Side-chain swaps in a minibinder against a MarR family regulator

A binder for this site on a DNA-binding MarR family transcriptional regulator from Actinomycetes faced two kinds of chemistry side by side. Part of the helical surface consisted of small or nonpolar residues, which offered little side-chain hydrogen bonding. Beside them lay a row of acidic residues, an arginine and two histidines, all groups that are costly to remove from water without a suitable partner.

The target sequence was: MDSELADLVHRVGRRLKHGYAAGFAPLGLSPGQARALGAIARAGEPLRMVQLADALRIAPRSVTSVIDSLEEAGFVRRDVDPANRRSTLVSLTREGQDAVTEVAEIRRDVATHTFGVLTEEQQGRLADLLRAVDAD

The starting minibinder, 94 residues long, was: NATRDAIEVAKTIREMPPELEALEEQLALIRRVKRQFSDNRSAYFLARWVERHLERAIAAAGRDPAAFRLHVRLAHAGASILEAVGRQILAEEQ

Co-folded model of the target and the binder:
Amino acid sequence: MDSELADLVHRVGRRLKHGYAAGFAPLGLSPGQARALGAIARAGEPLRMVQLADALRIAPRSVTSVIDSLEEAGFVRRDVDPANRRSTLVSLTREGQDAVTEVAEIRRDVATHTFGVLTEEQQGRLADLLRAVDAD
Amino acid sequence: NATRDAIEVAKTIREMPPELEALEEQLALIRRVKRQFSDNRSAYFLARWVERHLERAIAAAGRDPAAFRLHVRLAHAGASILEAVGRQILAEEQ
């Protein structure tokens, strides 16, 4: 039983990731790209690459690769930072805003499909336990 | 065979004209496919994508021509991917 909990969490996590990958396929987005797009949306304003790397908790070089891909797909754009001409700001295009809306709905569908066998009360208790583990 | 059914429904959705009555028929078809794949995560979420955009196209019909065209296009994109996924599954079963 002791190691079984960790295995179950991993299995549920993989099920979520597989659902995200399938759901994002019509948008041409990987789960990592969708996370980046969501972080830009949550900022509500154009971001420097360093701010985005901090929000995603990944290496700056990894952020550059993700943003390059999103820009090529037309979901983000880069502009010169008017406060510092040597740096760039990243923001969503209109297509990027639409994609964020779809990503949110896909995440909801995946969560509902995965956890819907539990009651709302059971989901609440599970969330509390997971927060306790994650908080240390 | 649920996989062959999904391929045929996906093809039907791509080939039907973008008219309100056809969209309602397409919605019924994709909902049946979605129920058949409730345990298969890839096909389920692709069918859910098609369902969602057909619902939005129907809601926009006669009210918002740009939204209508957009959601028809997105539903067809999802159907194309669903068809491709179905063909891949059949190829691997052989």

Structures and outcomes alike were computed, with a score for the predicted interface standing in for laboratory measurement.

In the starting model, the binder's third helix supplied most of the contacts. Its Phe45, Leu46 and Trp49 lay across a patch that included target Gly19, Pro26, Leu27, Ile106 and Val110. Its Arg48, Arg52 and Arg56 formed salt bridges with the acidic row of target Glu102, Glu105 and Asp109. From the fourth helix, binder Ile81 rested against target Ala25 and Pro26. Each design was made from the current lead, initially this starting sequence, and compared with it. All swaps were in the binder.

Design 1. Swapping Leu46 to Gly and Arg56 to Tyr gave a design far inferior by the score. Leu46 had rested on target Pro26, and Arg56 had paired with target Glu102 and Glu105. The variant could not be placed reliably on the target, so its contacts were unknown. Glycine removes a nonpolar side chain and tends to loosen a helix, while tyrosine cannot form a salt bridge. Either loss could have been responsible.

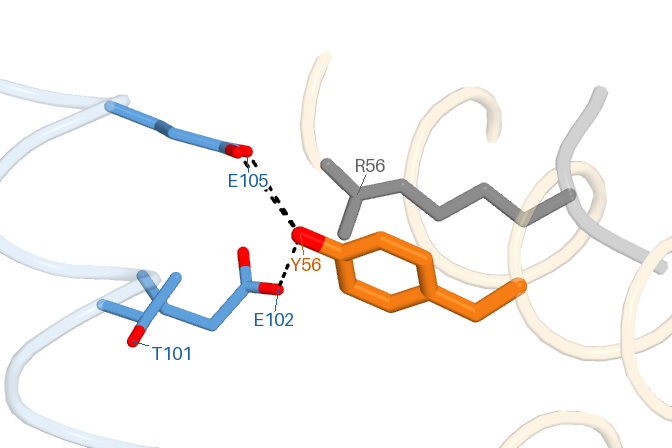
Arg56 to Tyr is shown near target Thr101, Glu102 and Glu105, with the old side chain in gray, the new one in orange and the target's residues in blue. In every panel, a dashed line is a polar contact in that particular model; the text follows the consensus of the predictions, so the two can differ.

Design 2. With Arg41 to Glu and Ser42 to Trp, both in the third helix, the result was far inferior to the lead. Arg41 had lain against target Arg15 despite their like charges, and Ser42 had only grazed target Ala22. Reversing the charge might have been expected to help, but no dependable binding arrangement emerged. The bulky tryptophan may have lacked room, or glutamate may have replaced the arginine's packing poorly.

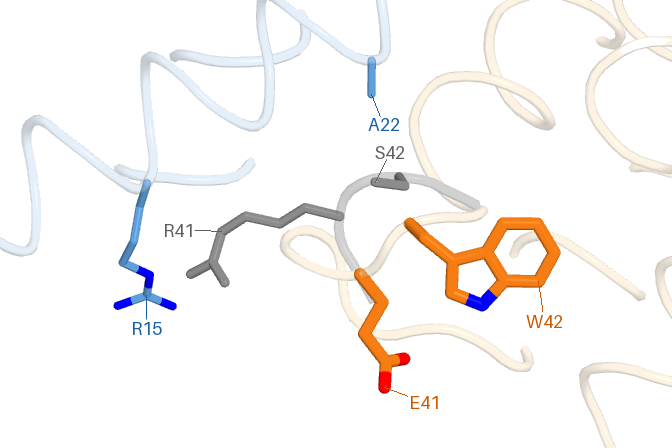
Arg41 to Glu and Ser42 to Trp are shown with target Arg15 and Ala22, the variant being laid onto the earlier design's pose.

Design 3. The pairing of Arg41 to Asp with Ser42 to Tyr was inferior by the score. It again put an acid at the position facing target Arg15 and a large ring at the one beside target Ala22, and again the binder's placement was uncertain. Because both positions changed, the effects of charge and bulk could not be separated.

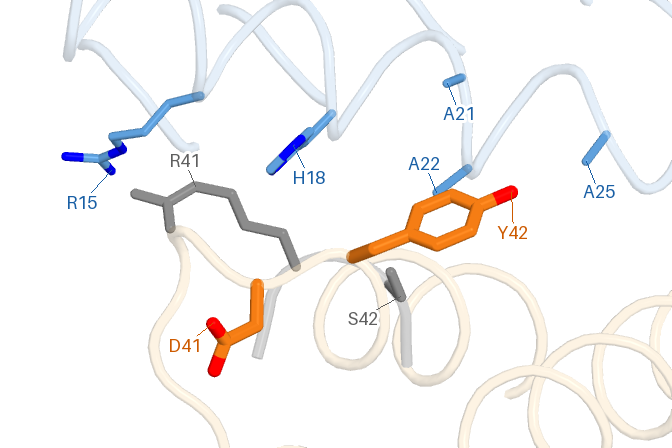
Ser42 to Tyr and Arg41 to Asp appear with target Arg15, His18, Ala21, Ala22 and Ala25.

Design 4. Changing Arg41 to Lys and Arg52 to Gln produced an inferior design. Lysine preserved the positive charge at the position near target Arg15. Glutamine, however, removed the charge with which Arg52, in the third helix, had engaged target Glu102, Glu105 and Asp109. Loss of those salt bridges was a plausible cause, although the swap was not isolated and the new complex was too uncertain to interpret.

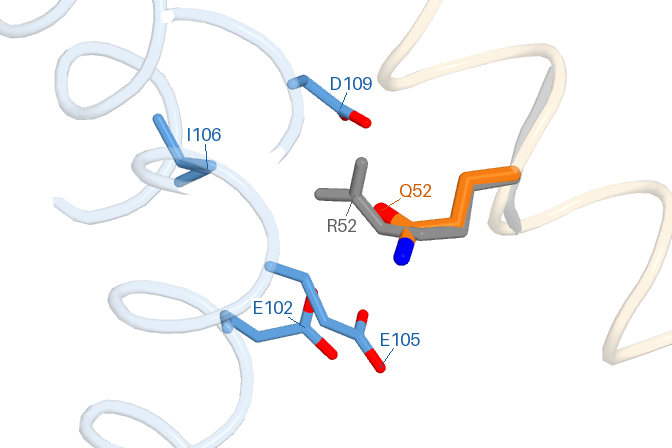
Arg52 to Gln is overlaid on the earlier design's pose beside target Glu102, Glu105, Ile106 and Asp109.

Design 5. Arg41 to Ser, made alone, was inferior by the score. Serine removed the like charge next to target Arg15, but also the long side chain that had leaned on it, and the prediction no longer settled on a clear binding mode. Relieving the repulsion was evidently not sufficient, perhaps because the arginine's hydrocarbon stem had provided useful packing. The starting sequence remained the lead.

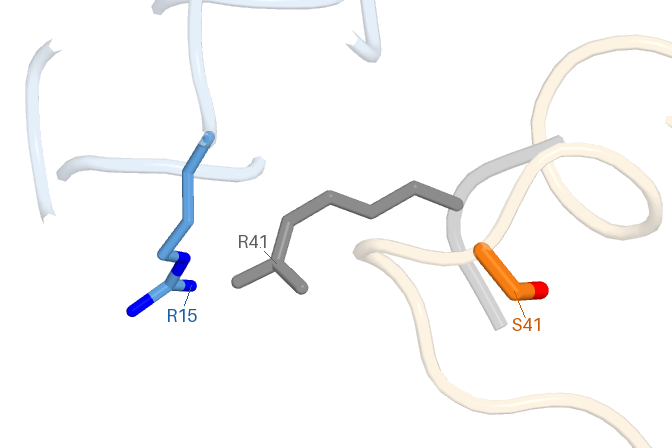
Arg41 to Ser is shown beside target Arg15.

Design 6. Swapping Trp49 to Phe and Ile81 to Val gave a design far superior by the score. Phe49 retained the tryptophan's contacts with target Pro26, Leu27 and Ile106 and also touched target Glu102. Val81 covered target Ala25 and Pro26 as isoleucine had. So modest a change in contacts did not explain so large a gain. The smaller nonpolar side chains may have let the helices seat more comfortably, but neither could be credited alone. Both were carried forward in the new lead.

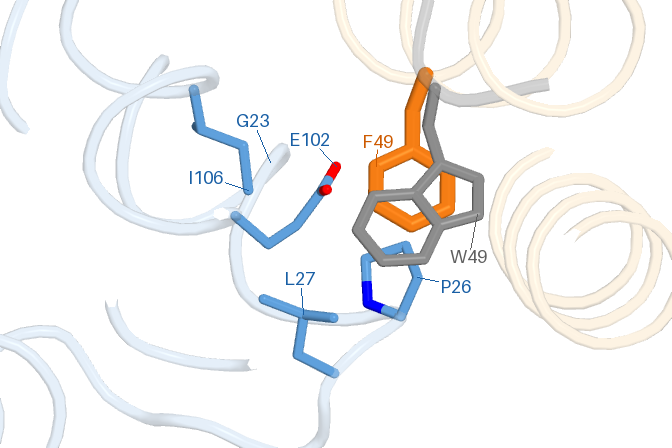
Trp49 to Phe appears among target Gly23, Pro26, Leu27, Glu102 and Ile106.

Design 7. Ser38 to Thr left the score essentially unchanged. This loop residue had made a backbone hydrogen bond to target His113, whereas threonine only brushed the histidine. The result suggested that this bond contributed little here, and the lead kept its serine.

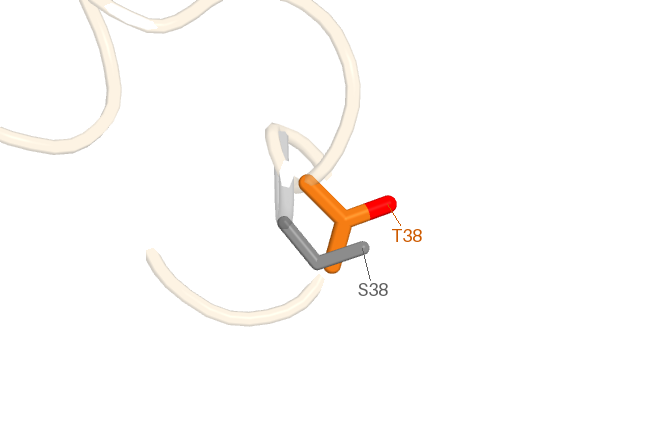
Ser38 to Thr is shown with no target residue near enough to be drawn.

Design 8. The single swap of Tyr44 to Thr proved inferior to the current lead. The tyrosine, in the third helix, had lain against target His113, which the shorter threonine scarcely reached. Binder Phe49 also lost contact with target Leu27. The aromatic ring may therefore have helped to position the helix as well as to cover the histidine.

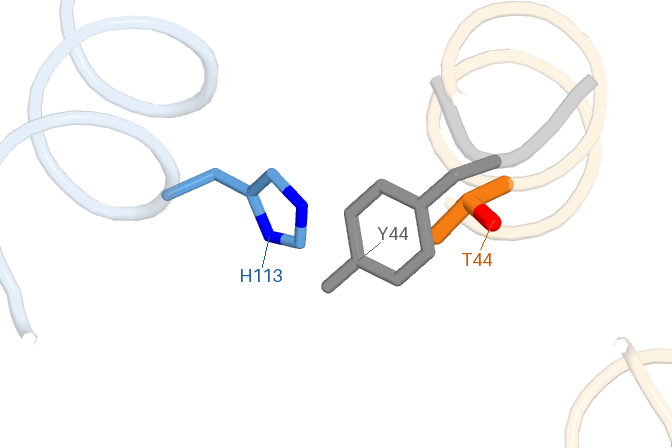
Tyr44 to Thr is shown next to target His113.

Design 9. Phe45 to Lys was far inferior by the score. In the lead, the phenyl ring had covered target Gly19, Val110 and His113, but the variant had no trustworthy placement. A likely explanation was that lysine brought a charge into a largely nonpolar part of the interface, where shedding its water would be expensive.

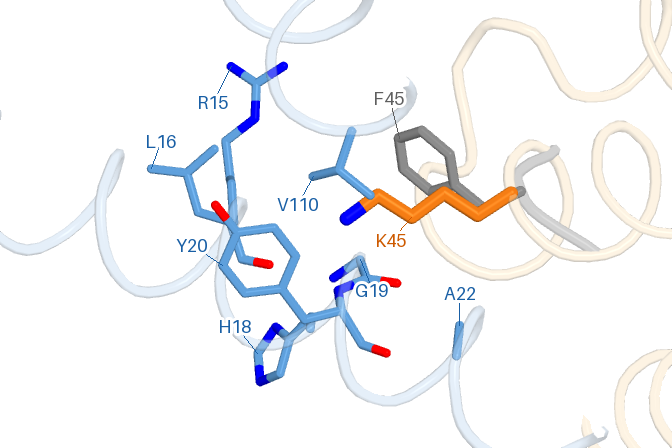
Phe45 to Lys is laid onto the earlier design's pose among target residues including His18, Gly19, Ala22 and Val110.

Design 10. Together, Arg41 to Ile and Leu70 to Tyr were superior by the score. Neither old residue had held a steady target contact in the current lead. Ile41 now nestled against target Arg15 and His18, supplying packing without a like charge. In the fourth helix, Tyr70 reached target Asp98 and Glu102 and hydrogen-bonded to the latter. Target Glu102 also gained a contact with binder Leu74 while losing its salt bridge to binder Arg56. Either swap could have supplied the benefit, and both passed into the new lead.

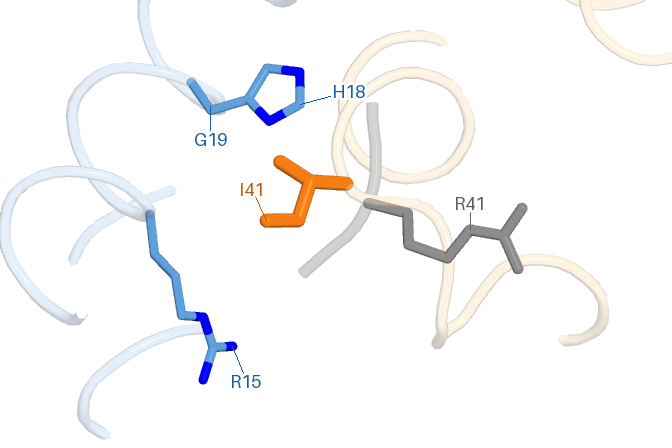
Arg41 to Ile appears with target Arg15, His18 and Gly19.

Design 11. Combining Phe49 to Ala with Arg52 to Lys yielded an inferior design. Where Phe49 had spanned target Pro26, Leu27 and Ile106, alanine made only glancing contact with the proline. Lys52 hardly reached target Glu105 and reproduced neither of the arginine's salt bridges, to that residue and target Asp109, despite having the same charge. Elsewhere, binder Tyr44 lost a hydrogen bond to target His113, and binder Tyr70 and Leu74 lost their packing against target Asp98 and Glu102, respectively. The pair of swaps appeared to loosen the interface broadly.

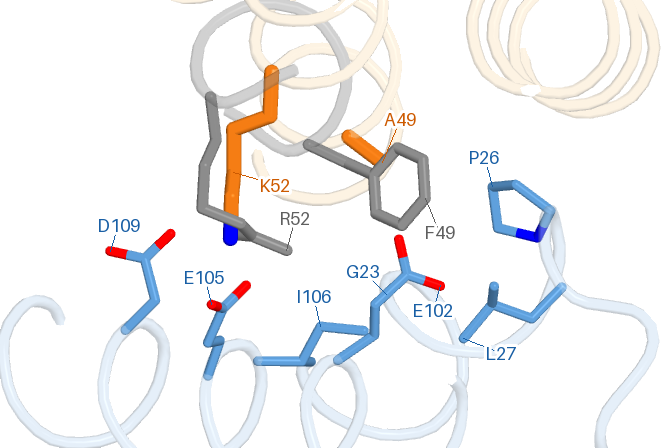
Phe49 to Ala and Arg52 to Lys are shown with target residues including Pro26, Leu27, Glu105, Ile106 and Asp109.

Design 12. Leu74 to Arg, in the fourth helix, was inferior by the score. Leucine had rested against target Glu102. Arginine kept that contact, added a salt bridge to the same residue and reached target Leu27, so the contacts alone did not account for the result. The cost of partly burying a charge beside a nonpolar residue may have exceeded the value of the ion pair.

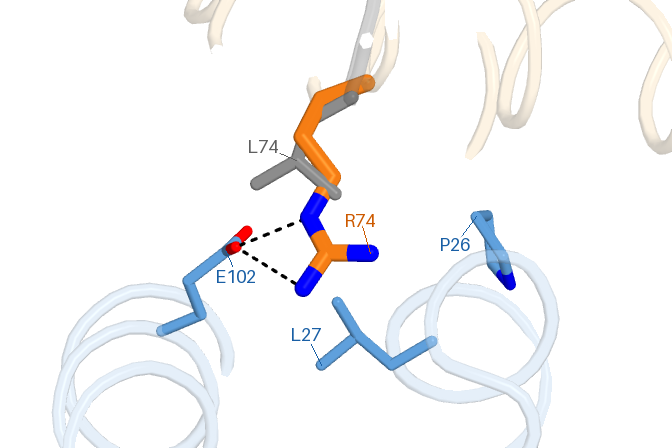
Leu74 to Arg is shown near target Pro26, Leu27 and Glu102.

Design 13. A design carrying Leu46 to Phe and Arg48 to Gln was far inferior to the lead. Leu46 had fitted against target Ala22 and Pro26, while Arg48 had lain along target Asp109 and formed a salt bridge with it. The variant's position on the target was unresolved. Crowding by the larger ring, loss of the ion pair, or both could have caused the decline.

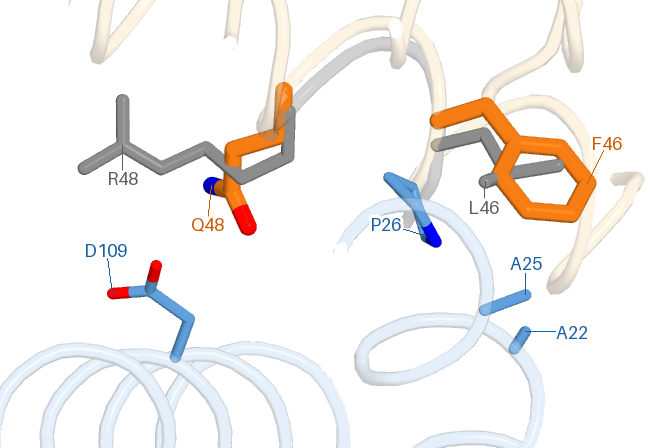
Leu46 to Phe and Arg48 to Gln appear with target Ala22, Ala25, Pro26 and Asp109.

Design 14. Phe45 to Ile, made alone, was superior by the score. The ring had touched target Gly19, Val110 and His113, whereas isoleucine sat against target Asp109 and Val110. Binder Ile41 left target His18 and took over the contacts with target Gly19 and His113. Target His113 also regained its backbone hydrogen bond with binder Ser38, although it lost its hydrogen bond to binder Tyr44. Taken with the lysine result, this suggested that position 45 favored a nonpolar side chain, and that a compact one let its neighbors settle better. This design became the lead.

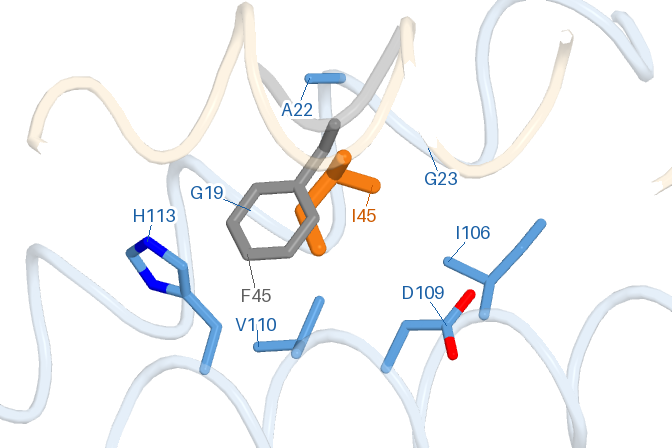
Phe45 to Ile is shown among target residues including Gly19, Asp109, Val110 and His113.

Design 15. With Tyr44 to His and Leu46 to Trp, the design was far inferior by the score. His44 still met target His113, and Trp46 added target Gly23 to the leucine's contacts with target Ala22 and Pro26. Binder Arg52 also gained a salt bridge to target Glu102. However, binder Ile41 came away from target Arg15 and Gly19, and binder Ile45 from target Asp109. The tryptophan may have acted as a wedge, though a contribution from the histidine could not be excluded.

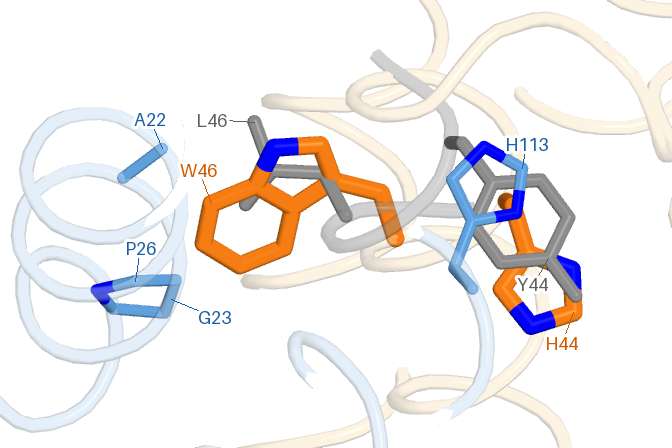
Leu46 to Trp and Tyr44 to His appear with target Ala22, Gly23, Pro26 and His113.

Design 16. Swapping Tyr44 to Arg and Tyr70 to Lys gave a result inferior to the current lead. Arg44 maintained contact with target His113. Lys70 formed a salt bridge with target Asp98, replacing the tyrosine's packing there and its hydrogen bond to target Glu102. Binder Ser38 lost its bond to target His113, and binder Leu74 parted from target Glu102. The new ion pair apparently did not compensate for what was lost with the two rings.

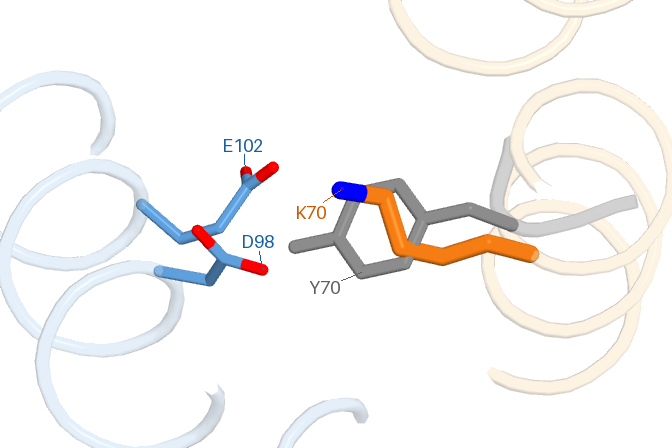
Tyr70 to Lys is shown beside target Asp98 and Glu102.

The best of the series was Design 14, which was far superior to the start by the score and had a confidently predicted interface. It carried Arg41 to Ile, Phe45 to Ile, Trp49 to Phe, Leu70 to Tyr and Ile81 to Val.

Its sequence was: NATRDAIEVAKTIREMPPELEALEEQLALIRRVKRQFSDNISAYILARFVERHLERAIAAAGRDPAAFRYHVRLAHAGASVLEAVGRQILAEEQ

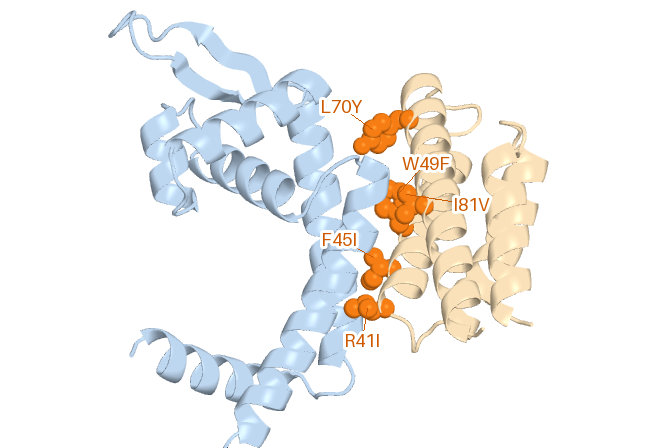
The whole final complex is shown with the target in pale blue, the binder in pale orange and the side chains that differ from the start as orange spheres.

Against this target, the predictions favored a core of moderately sized nonpolar side chains. Binder Ile41 lay against target Arg15, Gly19 and His113, and binder Ile45 against target Asp109 and Val110. Binder Leu46, Phe49, Ala77 and Val81 gathered around target Pro26, with the phenylalanine extending to target Leu27 and Ile106. Of the retained swaps, only Phe45 to Ile was assessed alone.

Around that core, the favored design used arginines at binder positions 48, 52 and 56 to pair with target Glu105 and Asp109. Binder His53 and Tyr70 hydrogen-bonded to target Glu102, with binder Leu74 packed alongside, and binder Tyr44 covered target His113.

The predictions disfavored a positive charge at binder positions 45 and 74, and short polar residues at 41 and 44. On the weaker evidence of paired swaps, they also argued against large rings at 42 or 46, stripping the side chain at 46 or 49, and replacing the arginines that faced the acidic row. Overall, they favored nonpolar side chains sized to fit the core over added bulk or an extra salt bridge.